# Editing an antibody Fv against a BolA family regulator

Target, a BolA family transcriptional regulator from Pseudomonadota: MHPDEIKKMIESNIPDSEVVVTGDGRHFEATVISSLFEGMSLLARQRHVYGTLGDNIHNGNIHALSIKAKTPSDRT

Starting antibody Fv: VH: EVKLVESGGGLVKPGGSLKLSCAASGFTLSRYPMSWIRQTPEKRLEWVATILPGNGDTYYPDSVKGRFTISKDNARNTLYLQMSSLRSGDTALYYCTRLDQTHFTMDVWGQGTTVTVSS VL: DVLMTQTPLSLPVSLGDQASISCRSSQSLLVSGYGNDLEWYLQKPGQSPKLLIYKASNRDSGVPDRFSGSGSGTDFTLKISRVEAEDLGVYYCFQGLHSPLTFGSGTKLEIK

Computed backbone of the complex, before any changes:
């Protein structure tokens, strides 16, 4: 799976987000910045990003995903 | 068959340490988020820890943060909970749970292992 | 901490009755673009909890359609249209949105 496909899935399901995805086609790193995460626990942010990816984690199209989910005020 | 089996519970004095194990079968543990949930003698359910697949990020409530460590051994397909500085309030039945990859619902539970913290 | 208040604490029924269980959270569980981050679990006597409902209203695979969840924001309801013997046990609501993750106090469904 290409990093750009993952980026599009996240952006389509988390509006007004800033998304950067890197990876080798199986192992990916994502940084997601959105005001949607305000008031969410860190774990809930992870779940919300995982939920944007449909079955792609279960079916192995995404073998491993590392997520940094931040609010705009969390930028550093 | 998907199955989780906890072990390592027992009686421990306050301030003591204990390591719980959870053997997984029928699935690859490293591909799922995993949690520990405990049930108090009053039958309340309390979240204890979560570990994510991939880089293995961990999450804890403040009540156990710094005292408990969730970890996994992918080669043995086993989840752990290292507990230290135990208190009487940590007395509970400790469940290992698997979370589904999309909604993080707790879709598989073990039978639990009992930890009793008593003088 | 988000307080999850269940009522009633005990609900005696006859087999075949409709049962209704309330869960109220001290903070909203509604997430824009996701829905309500509320789950229901059943712990049958001598067993570990099992998932029934996720996102307030979605039945887990294999859960009979006599179970239905409803509600939004802070007020949620689980209904059982015709109680069967295998439905007896303690029902817990759960929220995973706010840290720490919290369960309701439980509602025991039991035979009159």
């Amino acid at each position: 799976m290409h990093p750009d496909e993952i980026k599009k899935m996240i952006e389509s399901n988390i509006p007004d987000s800033e998304v950067v995805v890197t990876g080798d086609g199986r192992h990916f790193e994502a940084t997601v910045i959105s005001s949607l995460f305000e008031g969410m626990s860190l774990l809930a942010r992870q779940r919300h990003v995982y939920g944007t990816l449909g079955d792609n984690i279960h079916n192995g199209n995404i073998h491993a995903l590392s997520i940094k989910a931040k609010t705009p005020s969390d930028r550093t | 068959e998907v199955k989780l089996v906890e072990s390592g519970g027992g009686l421990v004095k306050p301030g003591g340490s204990l390591k719980l194990s959870c053997a997984a079968s029928g699935f690859t543990l490293s591909r799922y988020p995993m949690s520990w949930i405990r049930q108090t003698p009053e039958k309340r359910l309390e979240w204890v820890a979560t570990i994510l697949p991939g880089n293995g990020d961990t999450y804890y409530p403040d009540s156990v943060k710094g005292r408990f460590t969730i970890s996994k051994d992918n080669a043995r397909n086993t989840l752990y909970l290292q507990m230290s500085s135990l208190r009487s309030g940590d007395t509970a039945l400790y469940y290992c749970t698997r979370l589904d990859q999309t909604h993080f619902t707790m879709d598989v539970w073990g039978q639990g292992t009992t930890v009793t913290v008593s003088s | 901490d988000v307080l999850m208040t269940q009522t009633p604490l005990s609900l005696p029924v006859s087999l075949g009755d409709q049962a209704s269980i309330s869960c109220r959270s001290s903070q909203s569980l509604l997430v824009s673009g996701y829905g309500n981050d509320l789950e229901w679990y059943l712990q049958k006597p001598g067993q570990s909890p099992k998932l029934l409902i996720y996102k307030a209203s979605n039945r887990d695979s294999g859960v009979p359609d006599r179970f239905s969840g409803s509600g939004s924001g802070t007020d949620f309801t689980l209904k059982i249209s015709r109680v069967e013997a295998e439905d007896l046990g303690v029902y817990y609501c759960f929220q995973g949105l706010h840290s720490p993750l919290t369960f309701g106090s439980g509602t025991k469904l039991e035979i009159k």

Binder residues carry H: (heavy chain) or L: (light chain), and target residues have no prefix. Numbering is sequential along each chain.

The site centres on the target's helical stretch from Leu42 to Gly51, flanked by the Gly39–Ser41 loop and the region from Ile57 to Ser66. All structures and outcomes here are computed, and none is measured. Each mutant is built on and compared with the working design, the best so far.

## L:p.Ser32Asp and L:p.Leu97Glu

Is this mutant predicted to bind less or more avidly than the working design?

Result: Less avidly. In CDR-L3, L:Glu97 keeps the backbone pairing with Ser41 and gains a salt bridge to Arg47, but loses leucine's packing on Met40. L:Asp32, like the serine, only grazes the target. Lost hydrophobic contact may outweigh the new charge pair, though neither edit is tested alone.

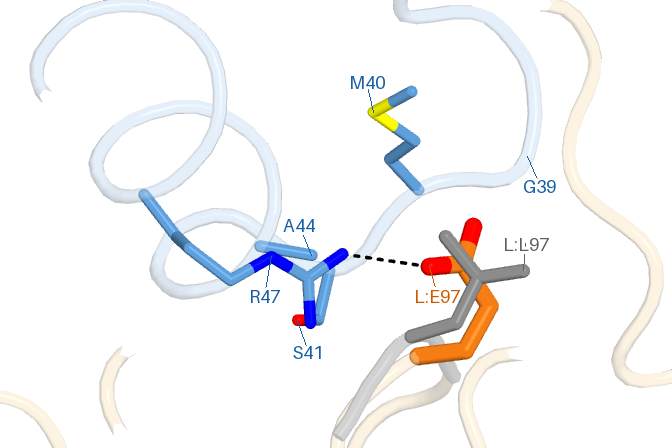
L:p.Leu97Glu near Met40, Ser41 and Arg47, with the old side chain gray, the new one orange and target residues blue. These views use one predicted model apiece and draw its polar contacts as dashes; the text follows the consensus of the predictions, so the two can differ.

## H:p.Phe104Asp

How does this edit alter predicted recognition of the target?

Result: Recognition worsens sharply. H:Phe104, in CDR-H3, rests against Leu43, Arg47 and Tyr50. The mutant has no reliable pose, so its contacts are unknown. A small charged group probably cannot replace the ring's broad nonpolar surface.

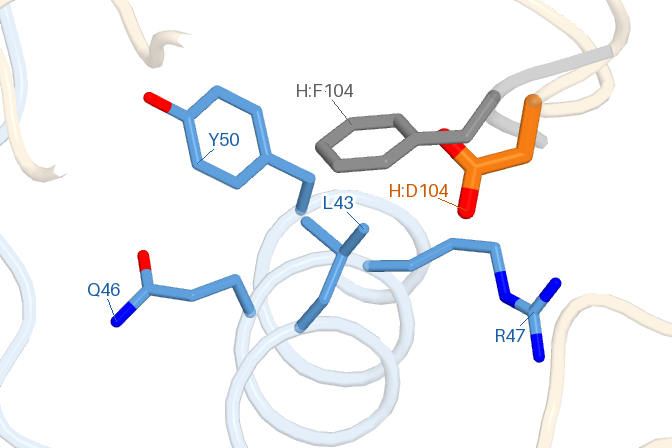
H:p.Phe104Asp, overlaid on the earlier design's pose, near Leu43, Arg47 and Tyr50.

## H:p.Thr102Ile and H:p.Phe104Ile

Is this mutant predicted to be worse at binding?

Result: No, they are comparable, and the working design stays. H:Ile104 covers the ring's former partners plus Gln46, while H:Ile102 packs against His58, where threonine only brushed the target. The pose shifts, trading contacts elsewhere. One edit could be compensating for the other.

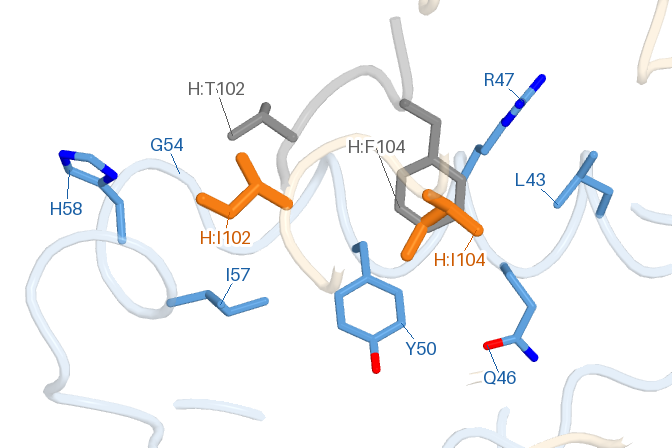
H:p.Thr102Ile and H:p.Phe104Ile near Leu43, Arg47, Tyr50 and His58.

## L:p.Ser99Tyr

Would you expect a stronger or weaker binder from this edit?

Result: Much weaker, by prediction. Serine just reaches Ser41, whereas tyrosine presses against it. The pose shifts, and H:Thr50 and H:Pro53 lose their packing on Leu43 and Tyr50. The ring may be too bulky for this part of CDR-L3.

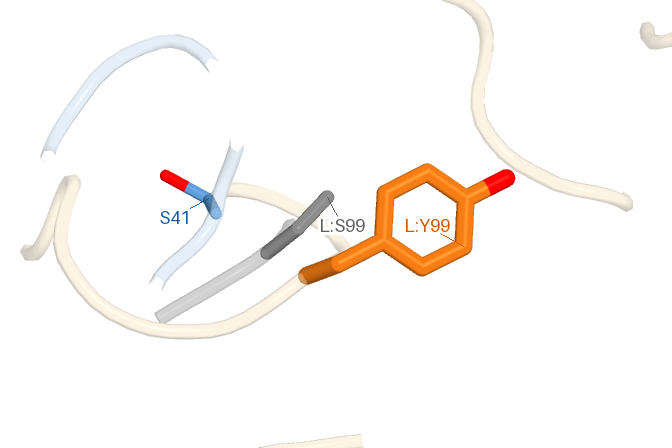
L:p.Ser99Tyr beside Ser41.

## L:p.Gly96Asp

Should this mutant bind less or more avidly?

Result: More avidly in the model, and it becomes the working design. Glycine barely meets Ser41, Ala44 and Arg47. Aspartate forms a salt bridge with Arg47, and its backbone hydrogen-bonds to the same residue. Giving that arginine another polar partner seems to outweigh the contacts that H:Arg31 and H:Gln101 lose at His58.

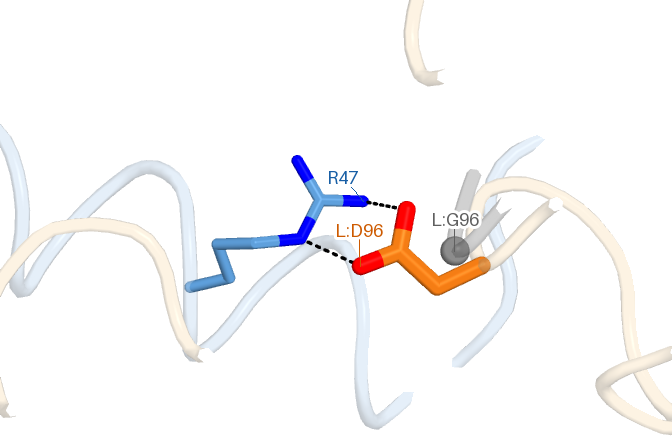
L:p.Gly96Asp beside Arg47.

## H:p.Asp100Ser and L:p.Gly33Leu

What do these edits do to predicted recognition?

Result: Recognition worsens. Neither aspartate nor serine at H:100 holds a steady target contact, while L:Leu33 adds packing on Pro15 that glycine lacked. The contacts do not explain the decline.

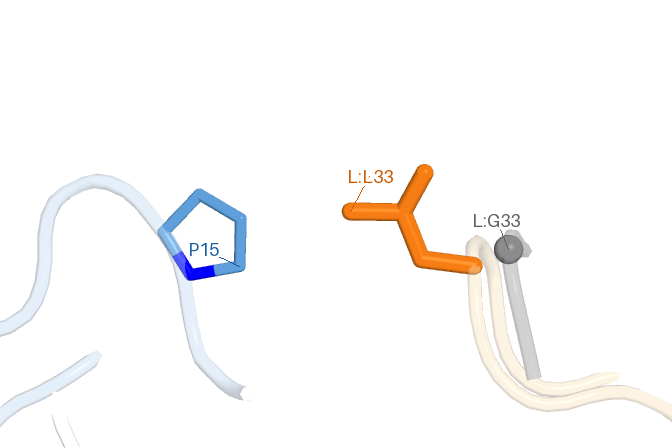
L:p.Gly33Leu beside Pro15.

## L:p.His98Tyr

Is this mutant expected to bind worse than the working design?

Result: Yes, worse. Histidine hydrogen-bonds to the Gly39 backbone, while tyrosine only lies against that residue. The backbone bond of L:Asp96 also moves from Arg47 to Ser41. These changes in polar contact may account for the cost in this setting.

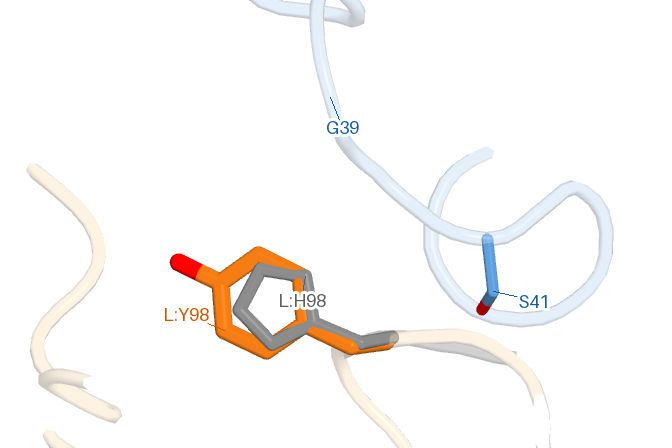
L:p.His98Tyr near Gly39 and Ser41.

## H:p.His103Asn

Does this edit make a stronger or weaker predicted binder?

Result: Neither, so the working design stays. Both histidine and asparagine only skim Arg47, suggesting that this CDR-H3 side chain contributes little directly.

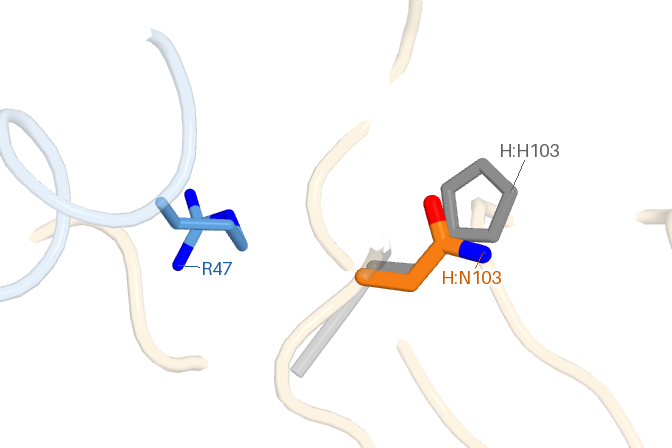
H:p.His103Asn beside Arg47.

## H:p.Phe104Pro

Does the model have this mutant binding less or more avidly?

Result: Far less avidly. Proline contacts Arg47 but gives up the phenylalanine's packing on Leu43, Gln46 and Tyr50. Its compact ring probably cannot span the helix face, and it may also constrain the loop.

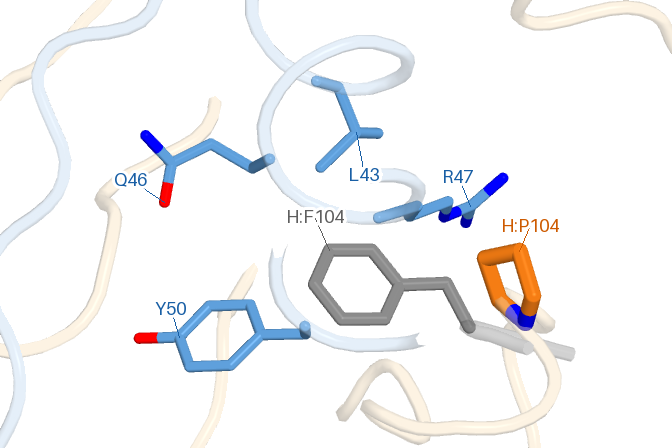
H:p.Phe104Pro near Leu43, Gln46, Arg47 and Tyr50.

## H:p.Tyr59Gln

How does predicted recognition respond to this edit?

Result: It worsens. In CDR-H2, tyrosine covers Leu42 and Leu43. Glutamine keeps Leu42 and hydrogen-bonds to its backbone, but loses Leu43. A new salt bridge from H:Asp57 to Lys68 comes with further packing losses elsewhere. The paired leucines appear to favor a broad ring over a slender polar chain.

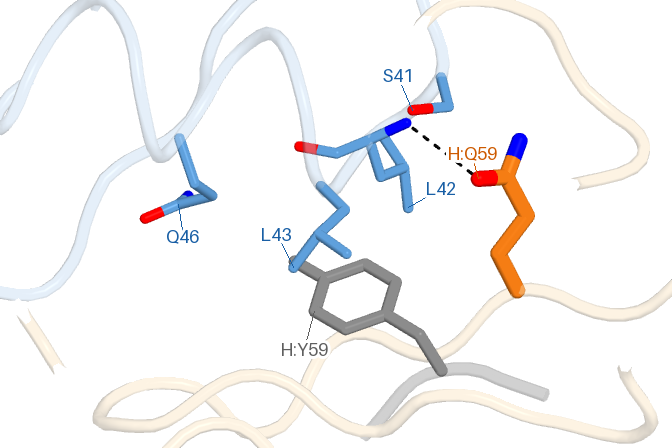
H:p.Tyr59Gln near Leu42, Leu43 and Gln46.

## H:p.Phe104Gly and L:p.Asp37Ser

Is predicted binding worse with these edits?

Result: Yes, far worse. Glycine leaves only glancing contact where the ring was, and L:Ser37 reduces a salt bridge with Arg47 to a hydrogen bond. The pose shifts too. Both edits plausibly loosen the hold around Arg47, but their shares cannot be separated.

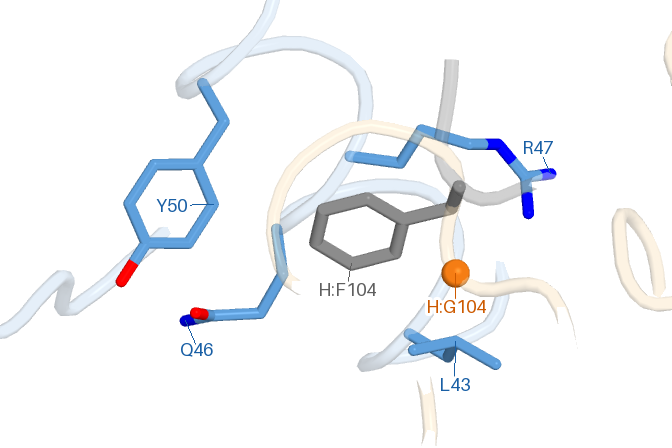
H:p.Phe104Gly near Leu43, Gln46, Arg47 and Tyr50.

## L:p.Ser99Asp

Would you expect this mutant to be a stronger or weaker binder?

Result: Neither; the prediction is comparable, and the working design stays. Aspartate rests on Ser41, as serine does in the working design, while neighbouring backbone hydrogen bonds rearrange. Set beside the tyrosine mutant, this suggests that size matters more than charge here.

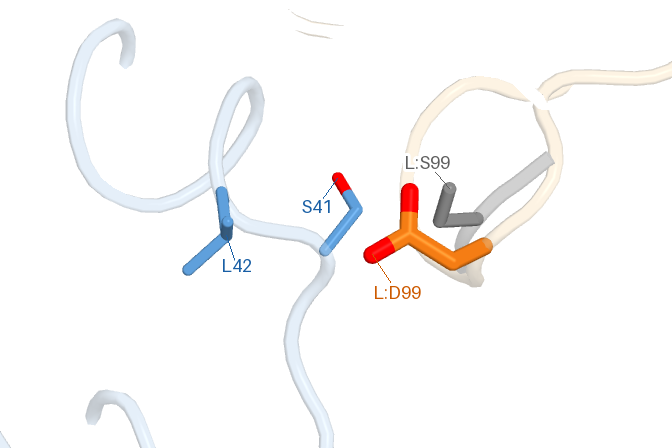
L:p.Ser99Asp near Ser41 and Leu42.

## H:p.Arg31Leu

Is this mutant predicted to bind less or more avidly?

Result: Less avidly. From CDR-H1, arginine hydrogen-bonds to His63 and the Ile57 backbone. Leucine packs against His63, but its side chain cannot donate hydrogen bonds. This edge of the site seems to suit a long polar donor.

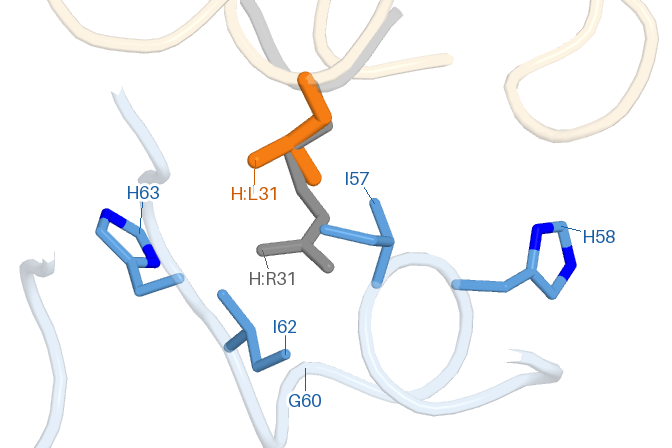
H:p.Arg31Leu near Ile57, His58 and His63.

## H:p.Tyr59Lys

How does this edit change modelled recognition?

Result: Recognition worsens greatly. Like glutamine, lysine holds Leu42 but loses Leu43, and H:Thr50 also loses that leucine. A positive charge beside this nonpolar patch may add to the cost of removing the ring.

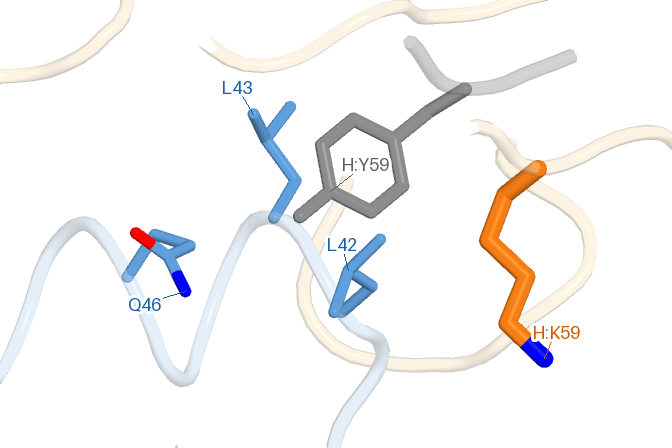
H:p.Tyr59Lys near Leu42, Leu43 and Gln46.

## L:p.Tyr34Lys

Is this mutant a worse predicted binder than the working design?

Result: No, it is better, and the edit is carried forward. In CDR-L1, lysine preserves what tyrosine does in the working design, hydrogen-bonding to the Asn13 backbone and packing on Leu36 and His48. L:Asp37 gains a hydrogen bond to His48. The slimmer, flexible chain may let its neighbours settle, though the contacts explain the gain only partly.

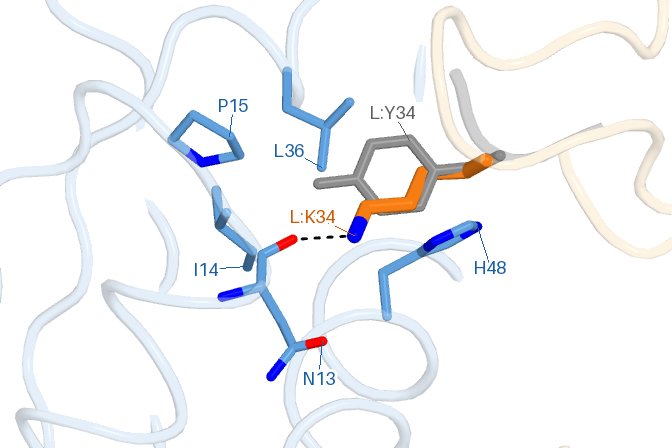
L:p.Tyr34Lys near Asn13, Leu36 and His48.

## H:p.Gly54Leu and L:p.His98Tyr

Would these edits be expected to strengthen or weaken binding?

Result: Strengthen it, by prediction, and both enter the working design. In CDR-H2, glycine only grazes Ala64. H:Leu54 nestles against Tyr50, Ile57, Ala64 and Leu65, and its backbone hydrogen-bonds to Tyr50 and the Leu65 backbone. H:Arg31 gains bonds to the Ile62 and His63 backbones, while H:Phe104 loses Leu43 and L:Asp37 loses His48.

L:Tyr98 gives up the Gly39 hydrogen bond and makes only faint contact. Its unfavorable showing alone hints that the gain comes from filling the hydrophobic patch, but that was on an earlier design, and H:Leu54 is never tested separately.

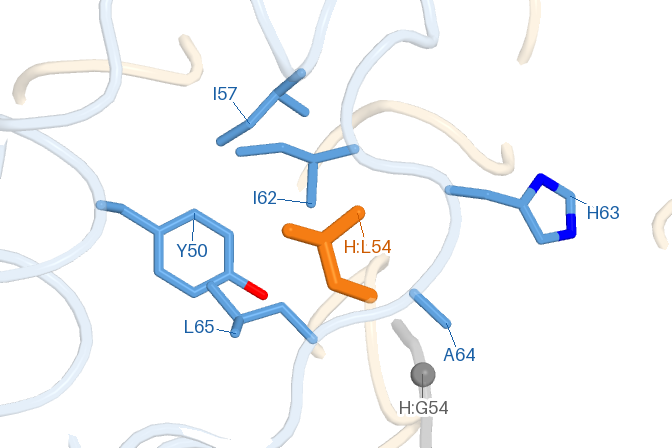
H:p.Gly54Leu near Tyr50, Ile57, Ala64 and Leu65.

## L:p.Asp96Gln

Should this mutant bind less or more avidly?

Result: About equally avidly in the model, so aspartate stays. Glutamine loses the salt bridge but still hydrogen-bonds to Arg47 and packs against it. A polar side chain that reaches the arginine appears sufficient, even without a charge.

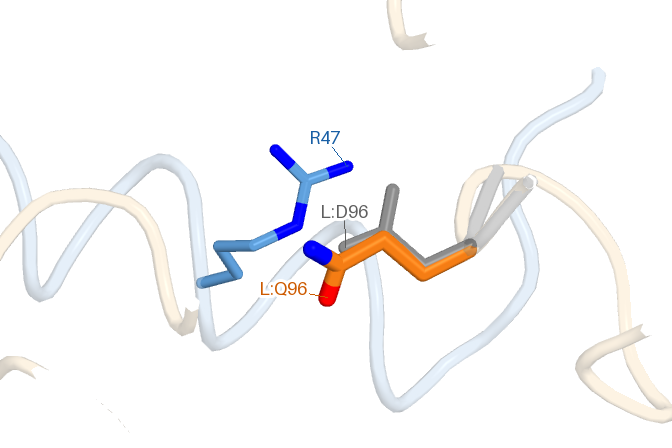
L:p.Asp96Gln beside Arg47.

## H:p.Phe104Leu and L:p.Tyr98Thr

What happens to predicted recognition with these edits?

Result: It worsens sharply. H:Leu104 keeps the ring's contacts with Arg47 and Tyr50 and adds Leu43. L:Thr98, like tyrosine, only brushes Gly39 and Ser41. Elsewhere, H:Arg31 loses its bonds to Ile62 and His63, and H:Leu54 loses its bond to Tyr50. A subtle change in seating may be responsible, but neither edit can be singled out.

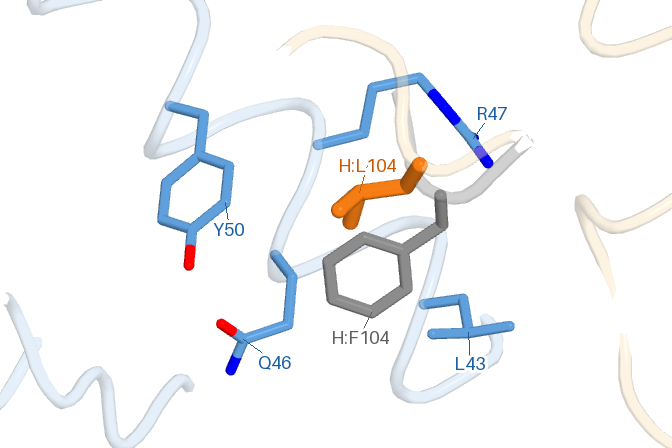
H:p.Phe104Leu near Leu43, Arg47 and Tyr50, with the old binder overlaid on the new pose.

## The best design

The best design carries H:p.Gly54Leu, L:p.Tyr34Lys, L:p.Gly96Asp and L:p.His98Tyr. It is predicted to bind far better than the starting Fv, with a confidently modelled interface.

Final sequence: VH: EVKLVESGGGLVKPGGSLKLSCAASGFTLSRYPMSWIRQTPEKRLEWVATILPLNGDTYYPDSVKGRFTISKDNARNTLYLQMSSLRSGDTALYYCTRLDQTHFTMDVWGQGTTVTVSS VL: DVLMTQTPLSLPVSLGDQASISCRSSQSLLVSGKGNDLEWYLQKPGQSPKLLIYKASNRDSGVPDRFSGSGSGTDFTLKISRVEAEDLGVYYCFQDLYSPLTFGSGTKLEIK

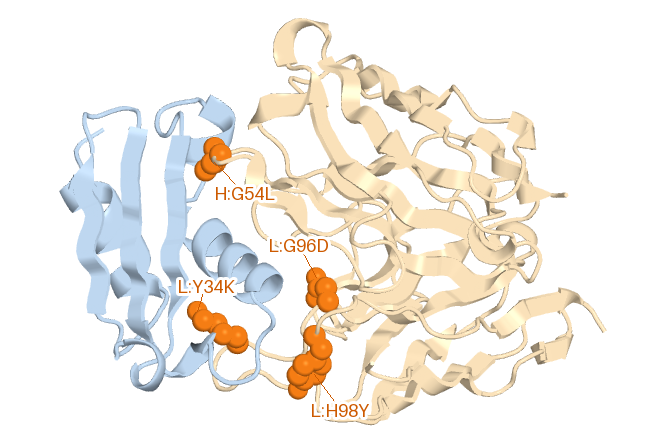
The final complex, with the target pale blue, the binder pale orange and side chains that differ from the start as orange spheres.

## What the target wants from a binder

On the central helix, the predictions favor aromatic cover: H:Phe104 against Arg47 and Tyr50, and H:Tyr59 across Leu42 and Leu43. Isoleucine at H:104 holds level when accompanied by H:Ile102, but the leucine-containing pair fares badly, so hydrophobicity alone is no guarantee. Arg47 also wants polar partners, with aspartate at L:37 and aspartate or glutamine at L:96.

Around this core, the favored design places H:Leu54 in the patch formed by Tyr50, Ile57, Ala64 and Leu65, and keeps H:Arg31 as a donor to the nearby backbone. On the light chain, it has lysine at L:34 reaching Asn13, and leucine at L:97 against Met40.

The predictions argue against small or charged residues at H:104, flexible polar replacements at H:59, a nonpolar swap at H:31 and a bulky ring at L:99. They also discourage assuming that any added contact helps, since several mutants gain a salt bridge or new packing and still fall behind.